# Recognizing a strand edge and a helix: a nanobody against a Williamsia anti-anti-sigma factor

An exposed β-strand edge needs backbone hydrogen-bond partners, while a helix bearing both small nonpolar and charged side chains needs close packing that leaves its charges satisfied. This site on an anti-anti-sigma factor from Williamsia poses both problems side by side. All structures and binding effects described here are computed, not measured in a laboratory.

Target sequence: MTSDLLPTNADSRQTASFHPAKWAFSVSVDAVTDRHALVRVHGDVDMLTSPRLLACINDAIVGYSEVTVDLSDVNFFSCAAAEIILAAYTRRPEGFRILAPSRAARRVLDLFENDRLFYDIGLESRP

Starting nanobody: QVQLQESGGGLVQAGGSLRLSCAASERLSSDSAVGWFRQGPGKEREFAAAITLRYGILYYADSVKGRFTISRDNDKNTVYLQMNSLKPDDTAVYYCAAVLKYIPGRAMREETYKYWGQGTQVTVSS

Co-folded model of the target and the binder:
Amino acid sequence: MTSDLLPTNADSRQTASFHPAKWAFSVSVDAVTDRHALVRVHGDVDMLTSPRLLACINDAIVGYSEVTVDLSDVNFFSCAAAEIILAAYTRRPEGFRILAPSRAARRVLDLFENDRLFYDIGLESRP
Amino acid sequence: QVQLQESGGGLVQAGGSLRLSCAASERLSSDSAVGWFRQGPGKEREFAAAITLRYGILYYADSVKGRFTISRDNDKNTVYLQMNSLKPDDTAVYYCAAVLKYIPGRAMREETYKYWGQGTQVTVSS
């Protein structure tokens, strides 16, 4: 078990109480295959952290033909964050998808009404 | 010229933990990236983890995700690899590597990194 004192990957902490002082924003890239990257996002995506999200997505898109962004552990998701996601999708609509967005992320992304963004993971674009 | 010095390797029982350190001989700029690669017995050297320094983007090989954590100490020119839940298959020489001007999309490629340490042995026994 990874302690709270180490740099964190939030996938191991779904059941833990999340406090901003103990839980830092993080973004990481996992190579699923030579052609497919999974970008994992944890924490709050706001004005202070969205440059790191943008940089990570751009890096993954350059390096991989298929990119999936996992927003399941996102607690806050601004309109600026949604614009980053949609701009990336618009640049490459084939091979860019969202995996399991949290309620916060889904609410904002649904305002842009882009159903294709959610295909391939069993999610509806809207309730 | 940047020189890298790994430390923290050793013998550990399966399920145990080790923390590797990579100290750079000079401060690495925000344009840099640092990675960890490993070469097991009879295997090709493979990517394990990396961090980019400007935005702290973390990269993990699928074989180590959830068990290994890469981090850095901004004050000490040092990058760490915390290795938990070690398995015999993690036995390898671990190399720290760096590139001074990271080009996006290439963090997991061995060819990206121009400066390499001499490696530190990690042995995981059953």
């Amino acid at each position: 078990m990874t302690s709270d004192l180490l740099p964190t990957n939030a996938d191991s902490r779904q059941t833990a109480s999340f406090h901003p002082a103990k839980w830092a924003f993080s973004v990481s890239v996992d190579a699923v295959t030579d052609r497919h990257a999974l970008v994992r996002v944890h924490g709050d995506v706001d004005m202070l952290t969205s440059p790191r999200l943008l940089a990570c997505i751009n890096d993954a898109i350059v390096g991989y033909s298929e990119v999936t962004v996992d927003l399941s552990d996102v607690n806050f998701f601004s309109c600026a964050a949604a614009e980053i996601i949609l701009a990336a999708y618009t640049r490459r609509p084939e091979g860019f998808r969202i995996l399991a967005p949290s309620r916060a992320a889904r609410r904002v992304l649904d305002l842009f009404e882009n159903d294709r963004l959610f295909y391939d993971i069993g999610l509806e674009s809207r309730p | 010229q940047v020189q890298l010095q790994e430390s923290g390797g050793g013998l550990v029982q399966a399920g145990g933990s080790l923390r590797l350190s990579c100290a750079a001989s000079e401060r690495l700029s925000s344009d840099s990236a640092v990675g960890w690669f490993r070469q097991g017995p009879g295997k090709e050297r493979e990517f394990a983890a990396a961090i980019t320094l400007r935005y702290g983007i973390l990269y993990y090989a699928d074989s180590v995700k959830g068990r290994f954590t890469i981090s850095r100490d901004n004050d000490k020119n040092t990058v760490y690899l915390q290795m938990n839940s070690l398995k015999p298959d993690d036995t390898a020489v671990y190399y720290c590597a760096a590139v001074l001007k990271y080009i996006p999309g290439r963090a997991m490629r061995e060819e990206t990194y121009k400066y390499w340490g001499q490696g530190t042995q990690v042995t995981v026994s059953s």

Numbering is sequential along each chain, not by antibody convention. Initially, binder Leu58 and Tyr60 pair with the target strand at Val27 and Val29. Binder Tyr55 and Ile57 lie against the helix, while binder Tyr59, Tyr102, Pro104 and Gly105 surround target Asp59. Each variant is made from, and compared with, the best design so far, called the template.

## p.Tyr55Arg + p.Arg106Pro + p.Met108Phe

With these substitutions, computed binding goes down sharply. In the template, binder Tyr55 in CDR2 rests on target Arg52 and Ala55, and binder Met108 in CDR3 covers the strand. The variant has no reliable placement; an arginine beside target Arg52 may cause repulsion.

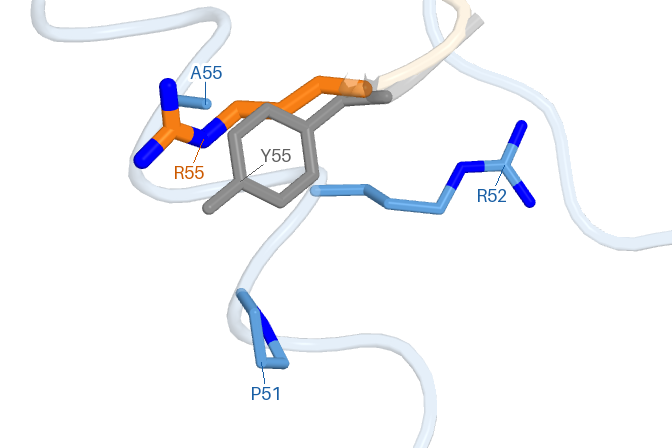
Binder p.Tyr55Arg is overlaid on the template pose, old side chain gray and new orange, with target Pro51, Arg52 and Ala55 in blue. In every panel, a dashed line is a polar contact in that particular model; the text follows the consensus of the predictions, so the two can differ.

## p.Tyr55Asp + p.Tyr102Pro + p.Glu110Pro

This variant is predicted to bind far more weakly, and its position is uncertain. Aspartate might complement target Arg52 but lacks the ring that lies against it. Proline at binder 102 cannot reproduce tyrosine's hydrogen bond to target Asp59.

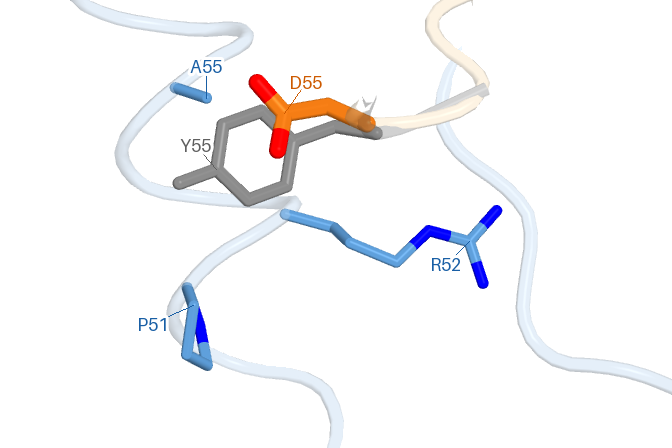
Binder p.Tyr55Asp is overlaid on the template pose near target Pro51, Arg52 and Ala55.

## p.Tyr55Phe + p.Tyr102His

The pair comes out behind in the prediction, with no dependable pose. Both positions stay aromatic, so a ring alone seems insufficient at one or both. The shorter histidine may not reach target Asp59.

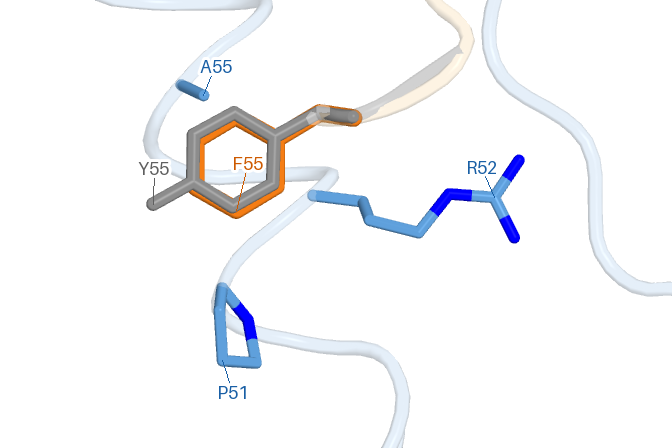
Binder p.Tyr55Phe is superimposed on the template pose beside target Pro51, Arg52 and Ala55.

## p.Gly56Asn + p.Gly105Ser + p.Met108Val

This combination is predicted to be neutral, and the template is retained. Binder Ser105 keeps the backbone hydrogen bond to target Asp59 and adds packing against Val62. Binder Val108 gives up methionine's coverage of target Val29 to Ala31, and binder Asn56, like glycine, only grazes the target. As the pose shifts, binder Tyr60 gains a backbone bond to target Ala31 while binder Leu58 loses its bond to target Val27, so gains and losses may cancel.

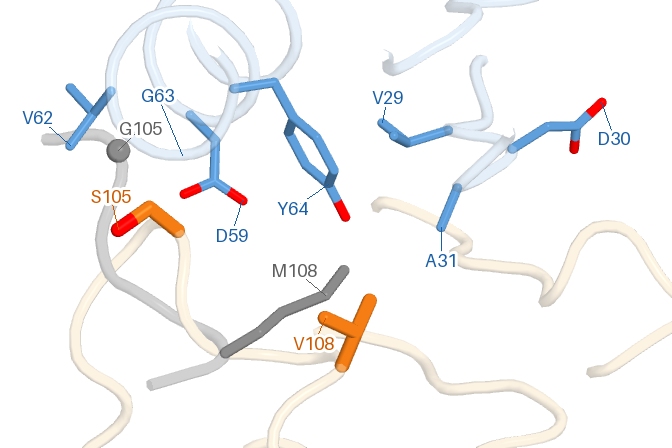
Binder p.Gly105Ser + p.Met108Val appear with target Val29 to Ala31, Asp59 and Val62 to Tyr64.

## p.Tyr55Asp + p.Pro104Asn

Computed binding goes down with this pair. It removes the binder rings that lie against target Arg52 and Asp59. No trustworthy pose emerges, but the small polar replacements plausibly cover the helix less well.

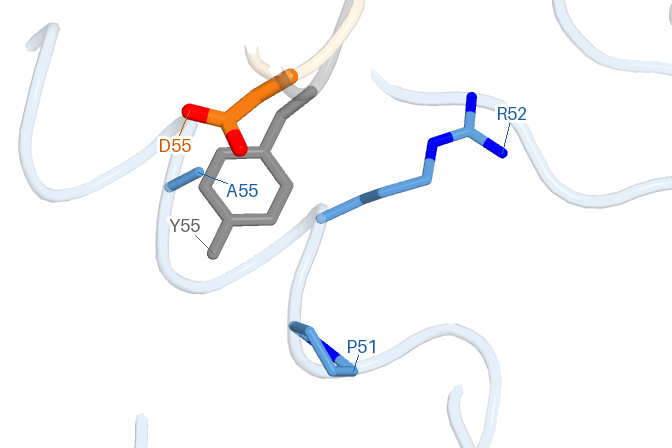
Binder p.Tyr55Asp is shown with target Pro51, Arg52 and Ala55.

## p.Tyr55Gln + p.Pro104Met + p.Gly105Trp

These substitutions are predicted to be strongly deleterious, and the new contacts are unresolved. Binder Gly105 lies within hydrogen-bonding distance of target Asp59, where tryptophan may be too bulky. Glutamine also removes the ring at binder 55.

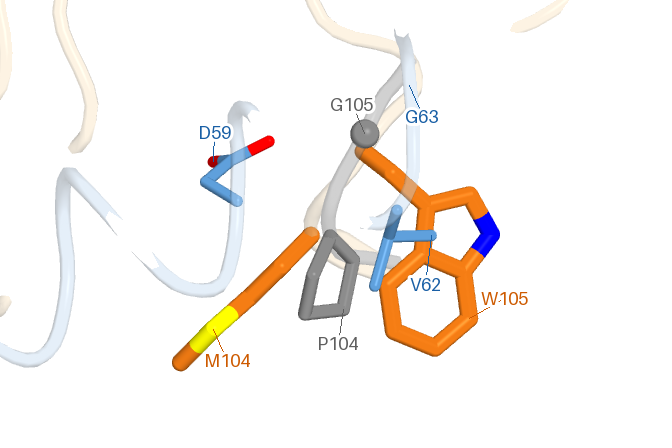
Binder p.Pro104Met + p.Gly105Trp are overlaid on the template pose near target Asp59, Val62 and Gly63.

## p.Tyr55Glu + p.Arg106Ile

The variant falls far behind in the prediction and cannot be placed reliably. Binder Arg106 only brushes target Asp59, so losing tyrosine's packing on the helix is the likelier cause, although the two effects are not separated.

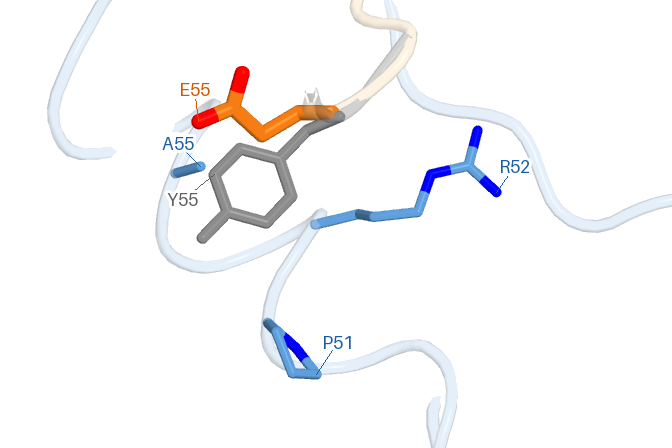
Binder p.Tyr55Glu is laid onto the template pose beside target Pro51, Arg52 and Ala55.

## p.Tyr55Phe + p.Ile57Thr

Much weaker binding is predicted for this pair, with an uncertain pose. Binder Ile57 sits on target Ala55 and Cys56. Threonine keeps its branching but brings a hydroxyl to this nonpolar patch, perhaps compounding any cost of altering binder Tyr55.

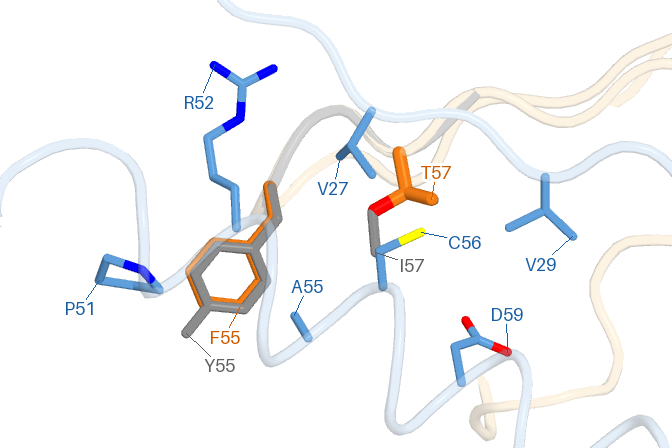
Binder p.Tyr55Phe + p.Ile57Thr are overlaid on the template pose near target Arg52, Ala55 and Cys56.

## p.Ile57Leu + p.Leu58Thr

Here computed binding drops steeply, and no convincing arrangement is found. Leucine branches farther from the backbone than isoleucine and may fit target Ala55 and Cys56 poorly. Threonine could in principle preserve backbone pairing at binder 58, but may pack differently on target Ser28.

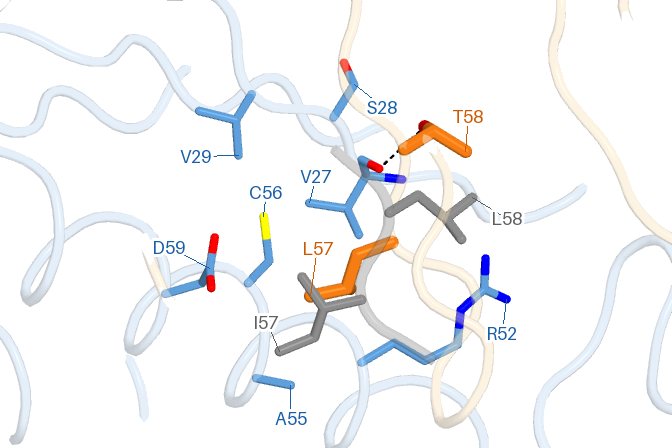
Binder p.Ile57Leu + p.Leu58Thr appear with target Val27 to Val29, Ala55 and Cys56.

## p.Tyr59Gln + p.Pro104Ser + p.Gly105Leu

This set is predicted to be highly deleterious. All three original binder residues contact target Asp59, and the tyrosine also leans on target Val29. The variant's pose is undetermined, but the substitutions probably disrupt the enclosure around the carboxylate.

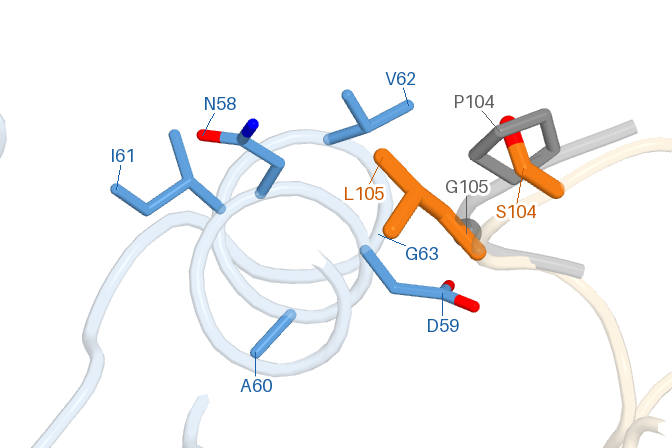
Binder p.Pro104Ser + p.Gly105Leu are superimposed on the template pose along target Asn58 to Gly63.

## p.Leu58Met + p.Pro104Trp + p.Met108Trp

The variant is predicted to bind much more weakly and lacks a credible pose. Binder Pro104 and Met108 already touch the helix and strand respectively, so the large indole rings may not fit. Methionine's effect at binder 58 cannot be separated from theirs.

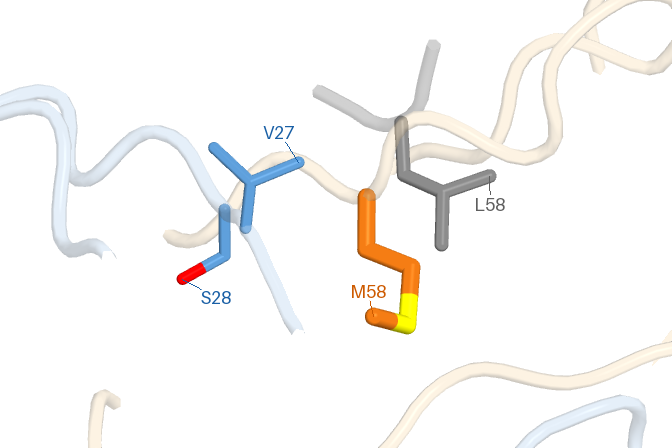
Binder p.Leu58Met is shown beside target Val27 and Ser28.

## p.Gly56Glu + p.Ile57Val + p.Leu58Glu

With these substitutions, computed binding goes up sharply, and the variant becomes the template. Binder Glu56 forms a salt bridge with target Arg52, which glycine hardly reaches. Binder Val57, nonpolar and β-branched like isoleucine, still covers target Ala55 and Cys56. Binder Glu58 keeps the packing on target Ser28 and the backbone bonds to Val27 and Val29, so leucine is not required for strand pairing.

Elsewhere, binder Tyr59 gains packing on target Asp59 as binder Pro104 loses it, and binder Lys65 no longer lies close to the like-charged target Arg40. The salt bridge is an attractive explanation, but no variant isolates it.

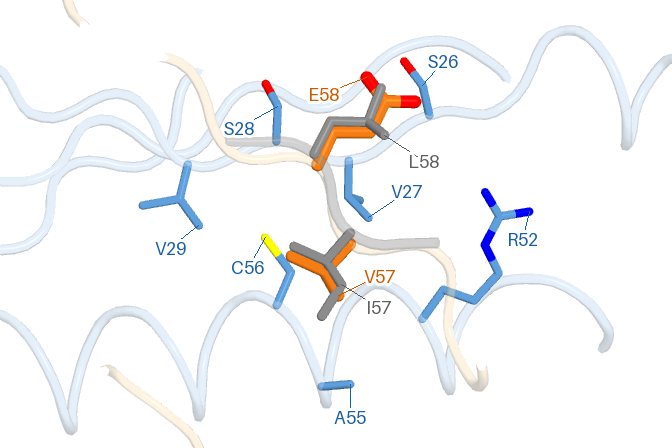
Binder p.Ile57Val + p.Leu58Glu appear with target Ser26 to Val29, Arg52, Ala55 and Cys56.

## p.Tyr55Glu + p.Tyr59Ala + p.Pro104Trp

This variant comes out far behind the new template in the prediction, with no secure placement. Alanine cannot supply binder Tyr59's hydrogen bond to target Asp59, and glutamate probably cannot replace binder Tyr55's coverage of target Pro51, Arg52 and Ala55.

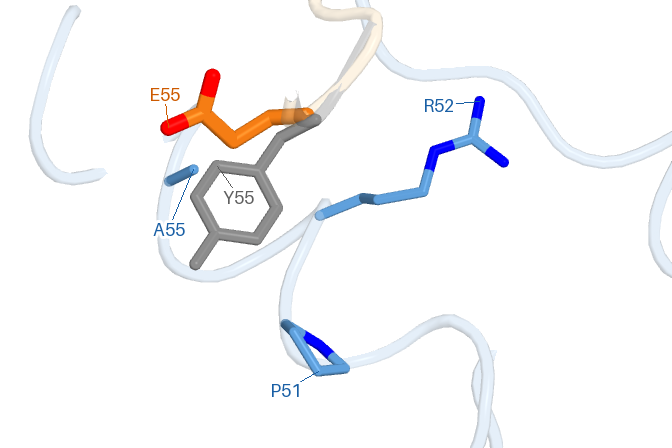
Binder p.Tyr55Glu is overlaid on the template pose near target Pro51, Arg52 and Ala55.

## p.Ala33Leu + p.Met108Val

This variant is predicted to bind more tightly and becomes the template. Binder position 33, in CDR1, makes no persistent target contact as either residue. Binder Val108 only skims target Ala31 and Tyr64, whereas methionine rests on Ala31, and binder Pro104 regains its packing on target Asp59. These contacts do not readily explain the gain; an indirect effect on loop shape is possible.

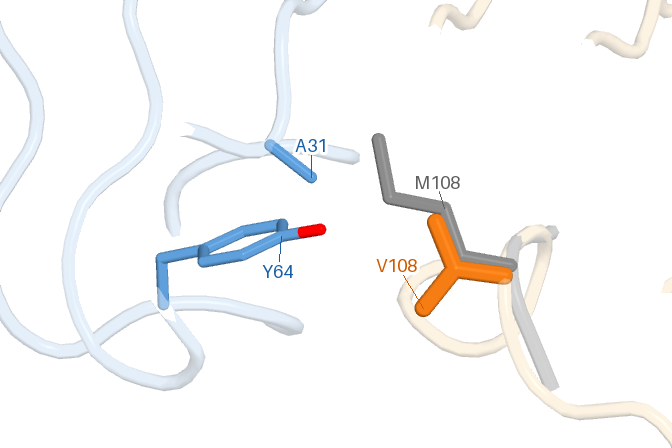
Binder p.Met108Val appears near target Ala31 and Tyr64, with the old binder laid onto the new pose.

## p.Pro104Gln + p.Gly105Pro

Computed binding falls steeply with this pair, leaving the pose in doubt. Proline has no amide hydrogen, so it is expected to lose binder Gly105's backbone bond to target Asp59. Moving the proline along by one position may also reshape CDR3.

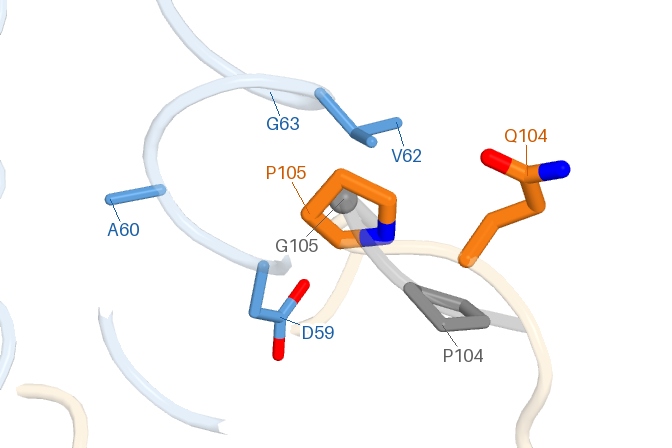
Binder p.Pro104Gln + p.Gly105Pro are overlaid on the template pose near target Asp59, Ala60, Val62 and Gly63.

## p.Arg54Ile + p.Tyr55Glu

The pair is predicted to be strongly deleterious, and its contacts cannot be assigned. Binder Arg54 has no lasting target contact, which points toward the loss of tyrosine's helix packing. A glutamate next to binder Glu56 may also crowd negative charges.

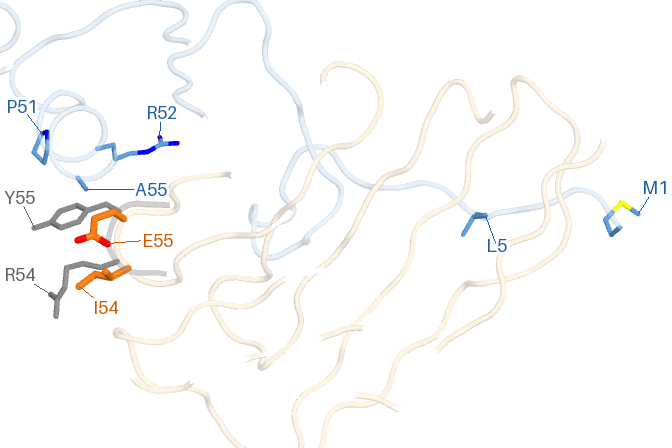
Binder p.Arg54Ile + p.Tyr55Glu appear with target Met1, Leu5, Pro51, Arg52 and Ala55.

## p.Tyr55Val + p.Tyr59Asp + p.Gly105Phe

Far weaker binding is predicted, without a settled pose. At binder 59, a hydrogen-bond partner of target Asp59 becomes a potentially repulsive carboxylate. Valine probably covers less of the helix, and phenylalanine may obstruct the approach of CDR3.

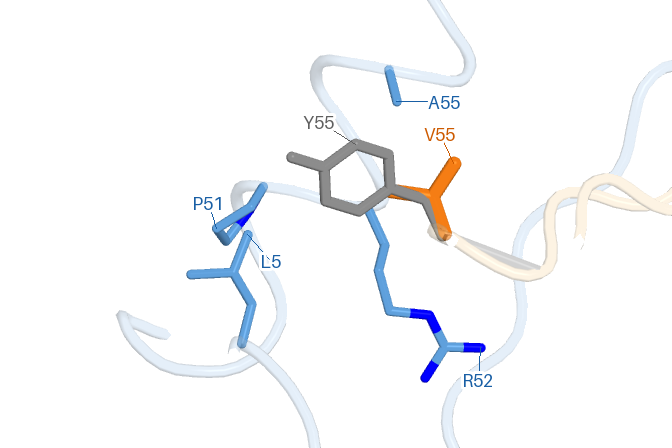
Binder p.Tyr55Val is laid onto the template pose near target Leu5, Pro51, Arg52 and Ala55.

## The resulting design and what the site favors

The best design carries p.Ala33Leu + p.Gly56Glu + p.Ile57Val + p.Leu58Glu + p.Met108Val. It is predicted to bind far more tightly than the starting nanobody, through a confidently modelled interface.

Final sequence: QVQLQESGGGLVQAGGSLRLSCAASERLSSDSLVGWFRQGPGKEREFAAAITLRYEVEYYADSVKGRFTISRDNDKNTVYLQMNSLKPDDTAVYYCAAVLKYIPGRAVREETYKYWGQGTQVTVSS

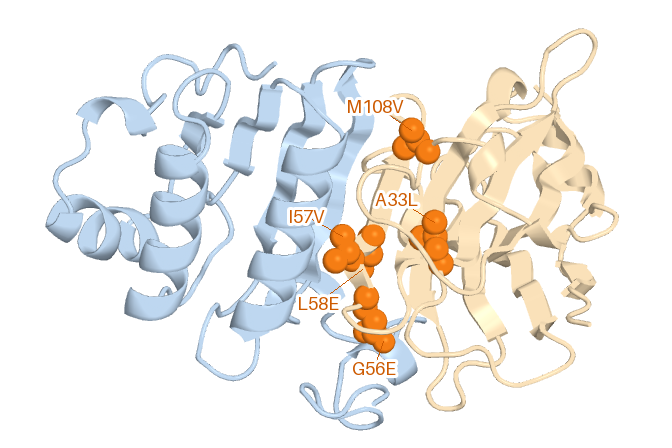
The final complex shows the target in pale blue and the binder in pale orange, with substituted side chains as orange spheres.

The predictions favor a binder whose backbone at positions 58 and 60 pairs with target Val27, Val29 and Ala31, with glutamate accepted at 58. Along the helix, they favor binder Tyr55 over target Pro51, Arg52 and Ala55, a glutamate at binder 56 facing target Arg52, and a nonpolar β-branched residue at binder 57. Target Asp59 is best served by binder Tyr59, Tyr102 and Pro104, together with a small residue at 105 that keeps its amide hydrogen. Binder Leu33 and Val108 are favored as a pair.

The predictions argue against replacing these tyrosines, putting proline or a large residue at binder 105, or adding bulky aromatics at binder 104 and 108. Every variant lacking binder Tyr55 falls behind, even those offering target Arg52 an opposite charge. Because substitutions always come in groups, each single-position preference remains an inference.